# Tuning a nanobody against a Flavobacteriaceae arsenate reductase

The starting design is a nanobody that lays its CDR3 loop along a strand of the target, arsenate reductase (glutaredoxin) from a Flavobacteriaceae bacterium.

Target sequence: MLIYHNPRCRKSREALDYLNQLNIDLSIILYLSNPLNKKNIIDLLSKLKIKAIDLVRKNELLWKSDYSKKILNEDEVISIIIDNPKLIERPVIEYKETAVIARPIEKLYDFLKNIKP

Starting nanobody: QVQLVESGGGLVQAGGSLRLACIASGRTFSIYFMAWFRQAPGKEREFVAAILLAYPGTYYGESVKGRFTISRDNAKNTVYLQMNRLKPEDTAVYFCAATNEAGVTIRSSSSYDFWGQGTQVTVSS

Backbone model:
């Protein structure tokens, strides 16, 4: 199981702590220090079953100042995410061909019930 | 180039306590995770504990949870393992490990690139 983790984010830490209590093989990806490439983002969006705009933290100052008023296609949003990984909503939990954004934490609980790790 | 040096091992009676230290030197600014592993004679290396250095997140092996505490002192580039209520089964060489990779499988020794020489802990019954 993989967690895309931001250590400075409380909700990301809460999800990681919960997963750690389950005594499972957990891999942590510090995506701000090891940025995701285009293939990684496309694969993640497919597992999440969302569009790139739904992965964006729209409350970020960078997004509000530079992009929120623009008409952007899917490829443009993906390129913006690649260039600015801090815009990625977190945490993302991935297992095999599925993923969830654990906001709120109850989404992680429901996700884990469906995959029985 | 990161060097890790463990200290604080020794002989202790069952029920006692020890505090291990791991001092990191060299290019320590690139380290994301530090961990303790242990290896008893004739056994495979076992995960003991890990700590995420950016914001303190701590992780424990099942056999030590509730008895051992991993902590750090950023000012001294030092990670500690406080070991309480020690059992004869805790007898092992304890290794400090670290990685400069921004991704880790916490419990996997293959995820850690740098290793200390180890410190012996012996718990007598």
């Amino acid at each position: 199981m993989l967690i895309y983790h931001n250590p400075r984010c409380r909700k990301s830490r809460e999800a990681l702590d919960y997963l750690n209590q389950l005594n499972i093989d957990l891999s942590i990806i510090l995506y701000l220090s090891n940025p995701l490439n285009k293939k990684n983002i496309i694969d993640l969006l497919s597992k999440l079953k969302i569009k790139a705009i739904d992965l964006v933290r729209k409350n970020e100052l960078l997004w509000k100042s530079d992009y929120s008023k623009k008409i952007l296609n899917e490829d443009e949003v993906i390129s913006i995410i690649i260039d600015n990984p801090k815009l990625i909503e977190r945490p993302v939990i991935e297992y095999k061909e599925t993923a969830v954004i654990a906001r709120p934490i109850e989404k992680l609980y429901d996700f884990l019930k469906n995959i029985k790790p | 180039q990161v060097q890790l040096v463990e200290s604080g091992g020794g002989l202790v009676q069952a029920g006692g306590s020890l505090r291990l230290a791991c001092i990191a030197s060299g290019r320590t600014f690139s380290i994301y995770f530090m961990a303790w592993f242990r290896q008893a004679p004739g056994k495979e290396r076992e995960f003991v504990a890990a700590i995420l250095l950016a914001y303190p997140g701590t992780y424990y092996g099942e056999s030590v949870k509730g008895r051992f505490t991993i902590s750090r002192d950023n000012a001294k580039n030092t990670v500690y393992l406080q070991m309480n209520r020690l059992k004869p089964e805790d007898t092992a060489v304890y290794f400090c490990a670290a990685t400069n990779e921004a991704g880790v499988t916490i419990r996997s020794s293959s995820s850690y690139d740098f290793w200390g020489q180890g410190t012996q802990v012996t718990v007598s019954s």

Numbering is sequential along each chain, without an antibody scheme. Binder residues A102, V104 and I106 form backbone hydrogen bonds with target L30, I28 and L26, respectively. CDR1 rests against the same strand, while CDR2 reaches the target's P7 loop and the helix bearing L16 and N20. All structures and binding effects here are computed, not measured. Each design is built on the incumbent, the best so far, and compared with it.

1. What follows from Y to L at binder position 55, where the tyrosine lies against target P7, R8 and R13? The replacement is predicted to destabilize the complex. No reliable placement emerges for the nanobody, perhaps because leucine cannot match the broad face that an aromatic ring offers proline and arginine.

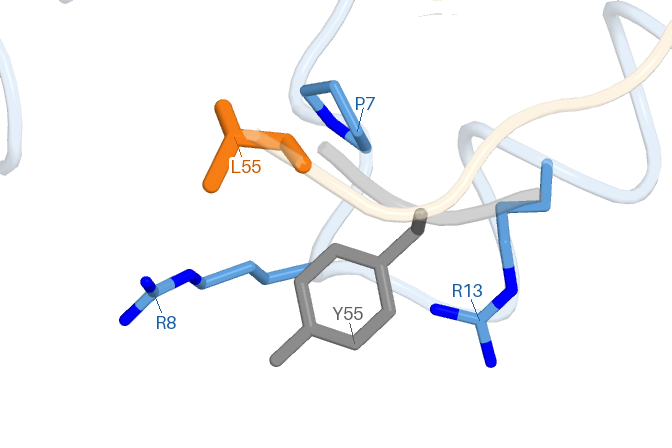
Y to L at position 55, with the old side chain gray, the new one orange, and target P7, R8 and R13 blue. Only one of the repeated predictions is pictured each time, with dashes for its possible hydrogen bonds; the text counts only contacts that most of the models share.

2. Binder A102 pairs with the backbone of target L30 and touches S33 and N34. How does A to Y at position 102 fare? The calculation disfavors it and leaves the binding mode uncertain. A large ring may be hard to fit so near the paired backbones.

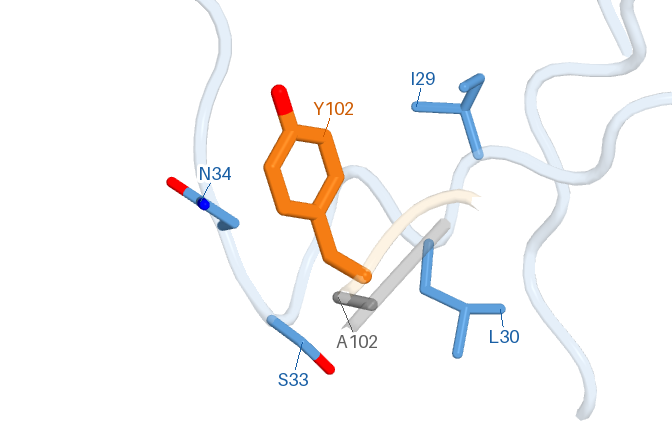
A to Y at position 102, beside target I29, L30, S33 and N34.

3. What comes of Y to K at position 32 with G to L at position 103? The tyrosine contacts target L30 and S33, and the glycine grazes I28 and I29. The predicted effect is positive, and this design becomes the incumbent. The lysine retains contact with L30, while the leucine settles against I29. Added hydrophobic packing is a plausible cause, though neither replacement is tested alone.

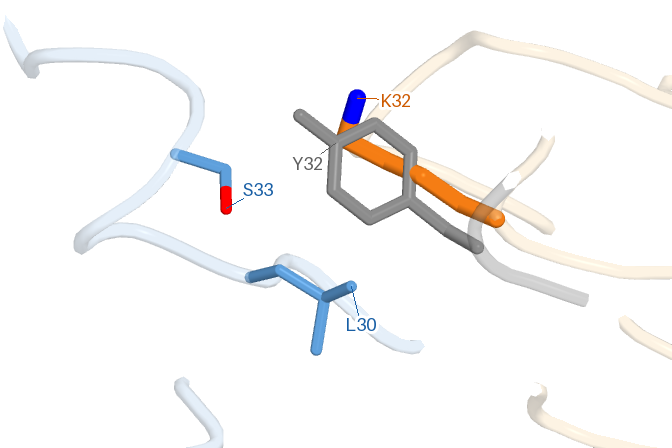
Y to K at position 32, with target L30 and S33.

4. Binder L103 rests on target I29, and binder T105 hydrogen-bonds to S27. What happens with L to N at position 103 and T to S at position 105? The pair is computed to be strongly unfavorable. Asparagine still meets I29, serine bonds to target D25 instead, and binder Y59 gains contact with I28. A polar amide may cover I29 poorly, and the shifted hydrogen bond may also be costly.

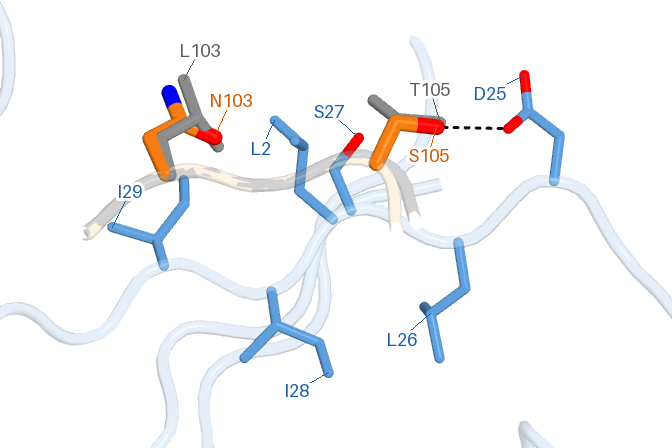
L to N at position 103 and T to S at position 105, with target L2 and D25 through I29.

5. What about Y to Q at position 55, which now touches target P7 and R13, plus L to F at position 103, which touches I29? This design is disfavored by the calculation. Glutamine contacts P7 and R8, and phenylalanine spreads across target L2, S27 and I29. Given design 1, losing the tyrosine may outweigh any benefit from that wider coverage.

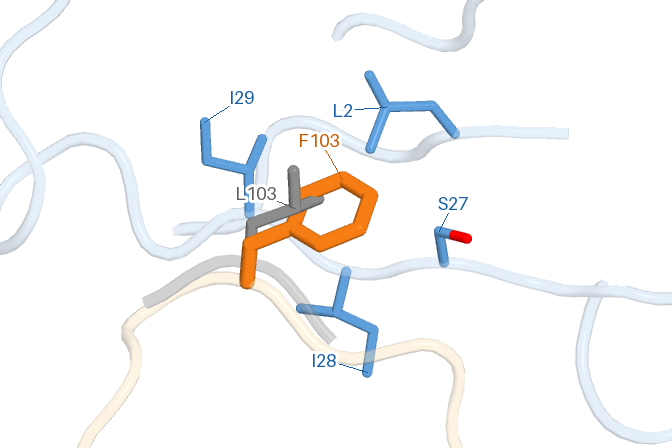
L to F at position 103, among target L2, S27, I28 and I29.

6. Binder K32 leans on target L30, while binder R107 only brushes N20, N23 and I24. How do K to Y at position 32 and R to Y at position 107 fare? The predicted effect is strongly negative, with no dependable bound arrangement. Since the starting design accommodates Y32, suspicion falls on losing the arginine, although its light contacts do not explain so large a change.

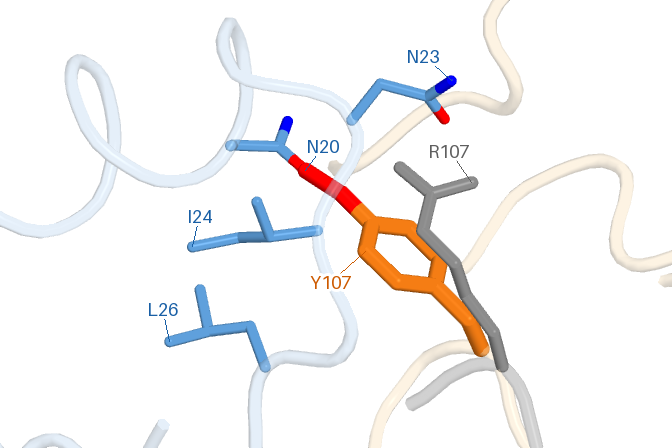
R to Y at position 107, near target N20, N23, I24 and L26.

7. What results from L to K at position 52 and Y to G at position 55? Both original residues touch target P7, and the tyrosine also reaches R13. The pair is predicted to destabilize the complex greatly, and the nanobody cannot be placed with confidence. Removing a ring while adding positive charge near an arginine-bearing surface probably suits this patch poorly.

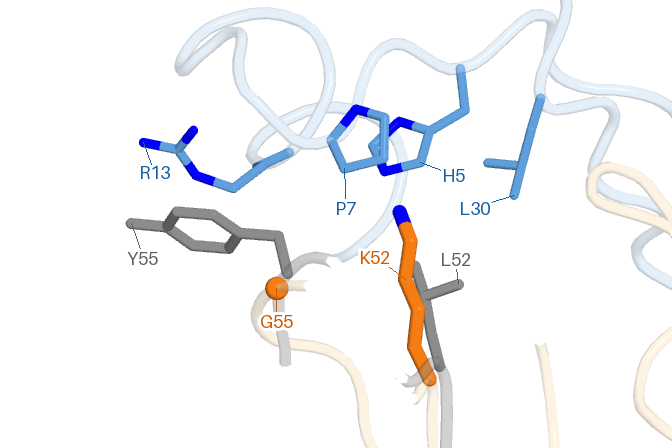
L to K at position 52 and Y to G at position 55, overlaid on the incumbent's pose with target H5, P7, R13 and L30.

8. Binder Y59 contacts target L16 and N20, and binder A102 sits against L30 and N34. What do Y to R at position 59 and A to T at position 102 do? Together they are computed to be unfavorable. Arginine keeps N20 and hydrogen-bonds to the backbone of target L22 and I24. Threonine preserves the backbone pairing, adds S33 and hydrogen-bonds to N34, while binder A54 meets P7. These gains do not explain the result, though new polar bonds may fail to repay the cost of displacing water.

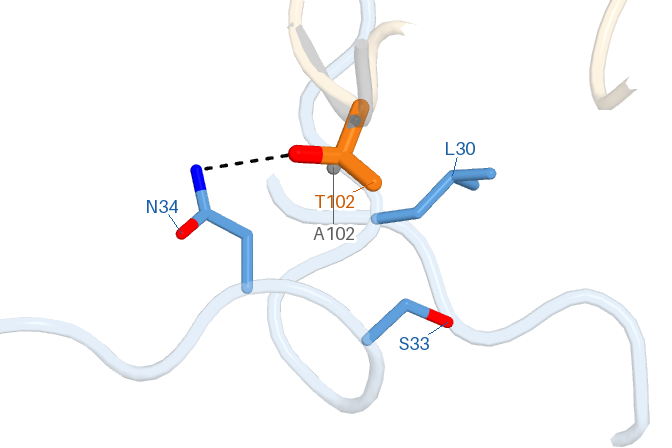
A to T at position 102, with target L30, S33 and N34.

9. How does the complex respond to K to H at position 32, which touches target L30, and T to Y at position 105, which hydrogen-bonds to S27? The calculation strongly disfavors the pair. Histidine keeps the L30 contact, but tyrosine lies against S27 without the hydrogen bond. Binder F33 also loses L30, and binder I106 loses its backbone bond to L26, suggesting that bulk at 105 pries the strands apart.

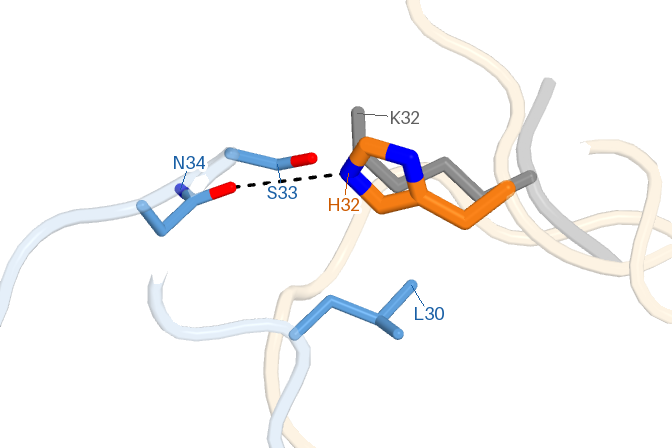
K to H at position 32, near target L30, S33 and N34.

10. Binder L103 covers target I29, and binder V104 pairs with the backbone of I28. What is the effect of L to I at position 103 with V to Y at position 104? It is predicted to be strongly negative, and no trustworthy pose results. Tyrosine may crowd the middle of the pairing, though isoleucine's branching near the backbone could also contribute.

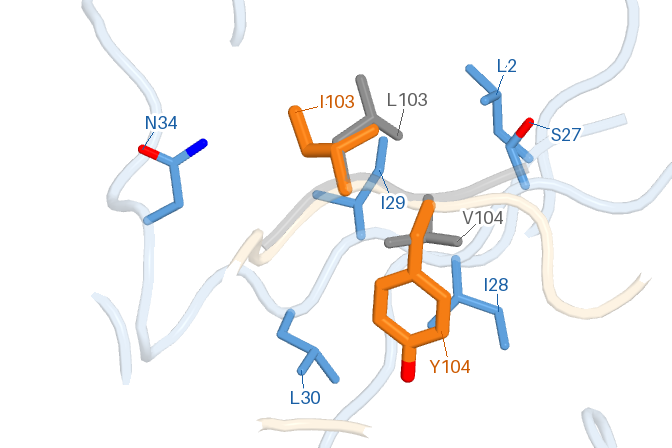
V to Y at position 104 and L to I at position 103, with target L2, S27 through L30, and N34.

11. What comes of A to G at position 102 with L to F at position 103? The alanine bonds to the backbone of target L30 and touches L30 and N34, while the leucine contacts I29. The pair is predicted to stabilize the complex, and both replacements carry forward. Glycine keeps just the backbone bond, and phenylalanine spans target L2, S27 and I29. Elsewhere in the binder, A54 meets P7, I106 nestles against L26, and the T58 backbone hydrogen-bonds to N20. Glycine may let the loop settle while the ring covers more surface, but their contributions cannot be separated.

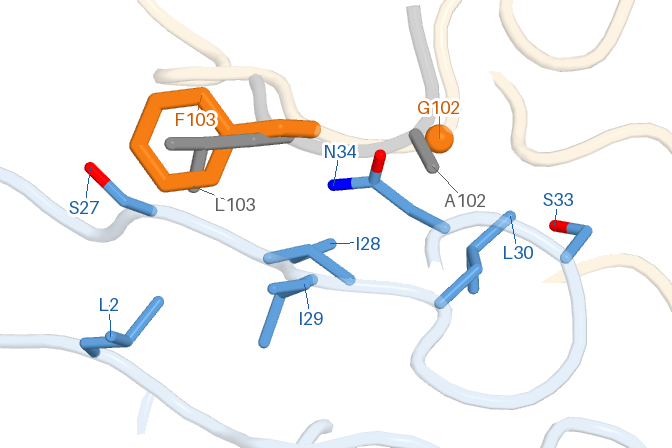
A to G at position 102 and L to F at position 103, with target L2, S27 through L30, S33 and N34.

12. Binder A54 now touches target P7, and binder Y55 contacts P7, R8 and R13. How do A to F at position 54 and Y to I at position 55 fare? They are computed to be highly unfavorable. Phenylalanine finds no consistent partner, and isoleucine reaches only P7. A neighboring ring apparently cannot stand in for the tyrosine.

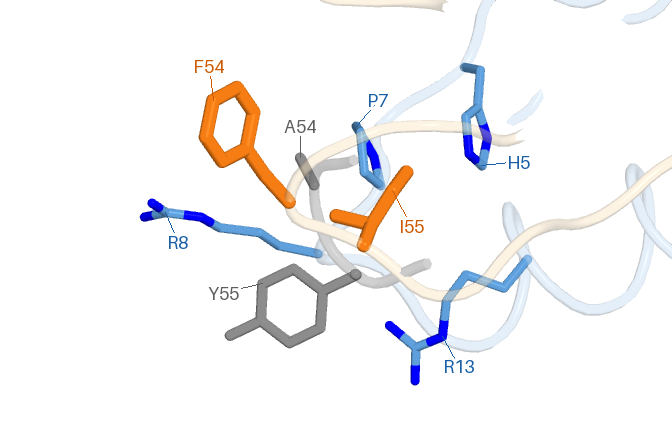
Y to I at position 55 and A to F at position 54, beside target H5, P7, R8 and R13.

13. What if A to F at position 54, next to target P7, instead accompanies F to L at position 33, whose ring covers target I28 and L30? The calculation heavily disfavors this design and yields no reliable binding mode. Leucine may underfill the space over the strand, but F54, shared with design 12, could itself be responsible.

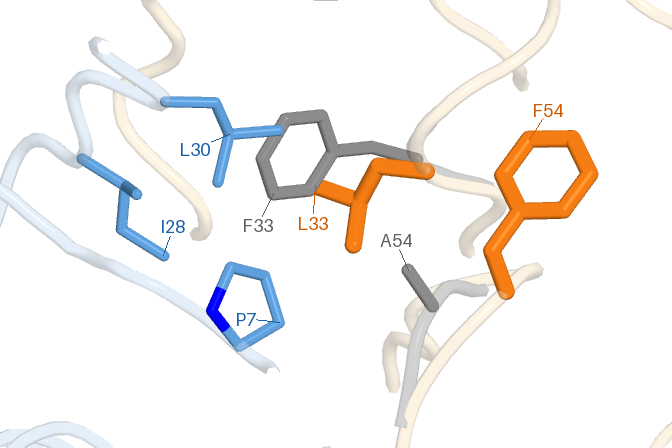
F to L at position 33 and A to F at position 54, with target P7, I28 and L30.

14. In the incumbent, binder L52 rests against target L30. What does L to M at position 52 do? The replacement is favored by the calculation and joins the incumbent. Methionine only skims target H5, P7, L16 and I28. Binder Y59 gains contact with I28, while binder K32 and A54 lose L30 and P7, respectively. The contacts offer no clear explanation, though a flexible, unbranched side chain may help its neighbors fit.

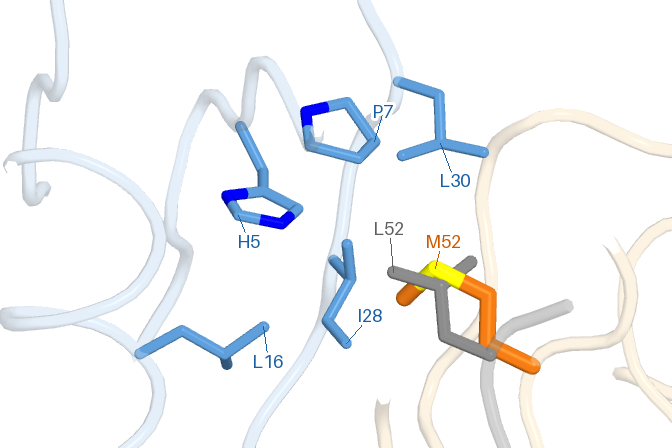
L to M at position 52, among target H5, P7, L16, I28 and L30.

15. Binder I106 pairs with the backbone of target L26 and lies against L26 and I28. What follows from I to A at position 106? The predicted effect is sharply negative, and the nanobody's placement becomes uncertain. Alanine can make the same backbone bond, so the larger hydrophobic side chain probably helps hold the pairing in place.

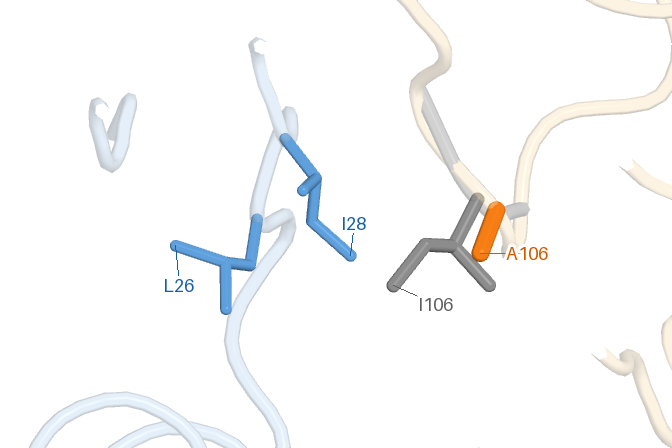
I to A at position 106, with target L26 and I28.

The best overall is design 14, computed to be far more favorable than the start, with a confidently predicted interface. It carries Y to K at position 32, L to M at position 52, A to G at position 102 and G to F at position 103.

Final nanobody: QVQLVESGGGLVQAGGSLRLACIASGRTFSIKFMAWFRQAPGKEREFVAAIMLAYPGTYYGESVKGRFTISRDNAKNTVYLQMNRLKPEDTAVYFCAATNEGFVTIRSSSSYDFWGQGTQVTVSS

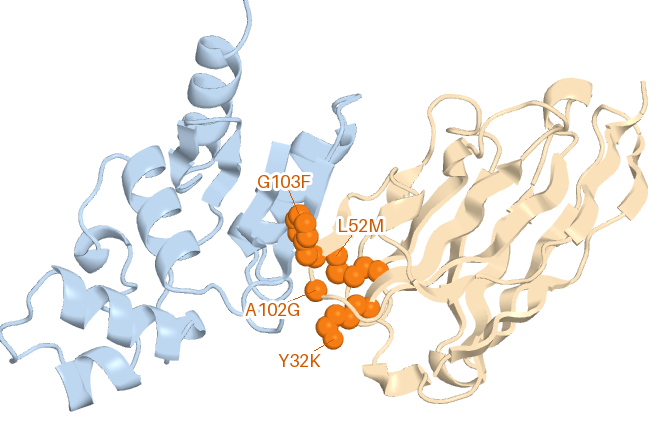
The whole final complex, with the target pale blue, the binder pale orange and side chains that differ from the start as orange spheres.

Against this target, the predictions favor a binder whose positions 102, 104 and 106 pair with the backbone of target L30, I28 and L26. The preferred CDR3 combines glycine at 102 with phenylalanine at 103, compact valine at 104, threonine at 105 bonding to S27, hydrophobic isoleucine at 106 and arginine at 107 bonding to N23. Around it, the favored binder keeps aromatic rings at 33 over I28 and L30, at 55 against P7, and at 59 against N20 and I28, with flexible, nonpolar methionine at 52.

The clearest things the predictions disfavor are losing the ring at 55, adding a bulky one at 102 and trimming 106. Paired replacements suggest, less firmly, avoiding large rings at 54, 104, 105 and 107, positive charge at 52 and a polar side chain at 103.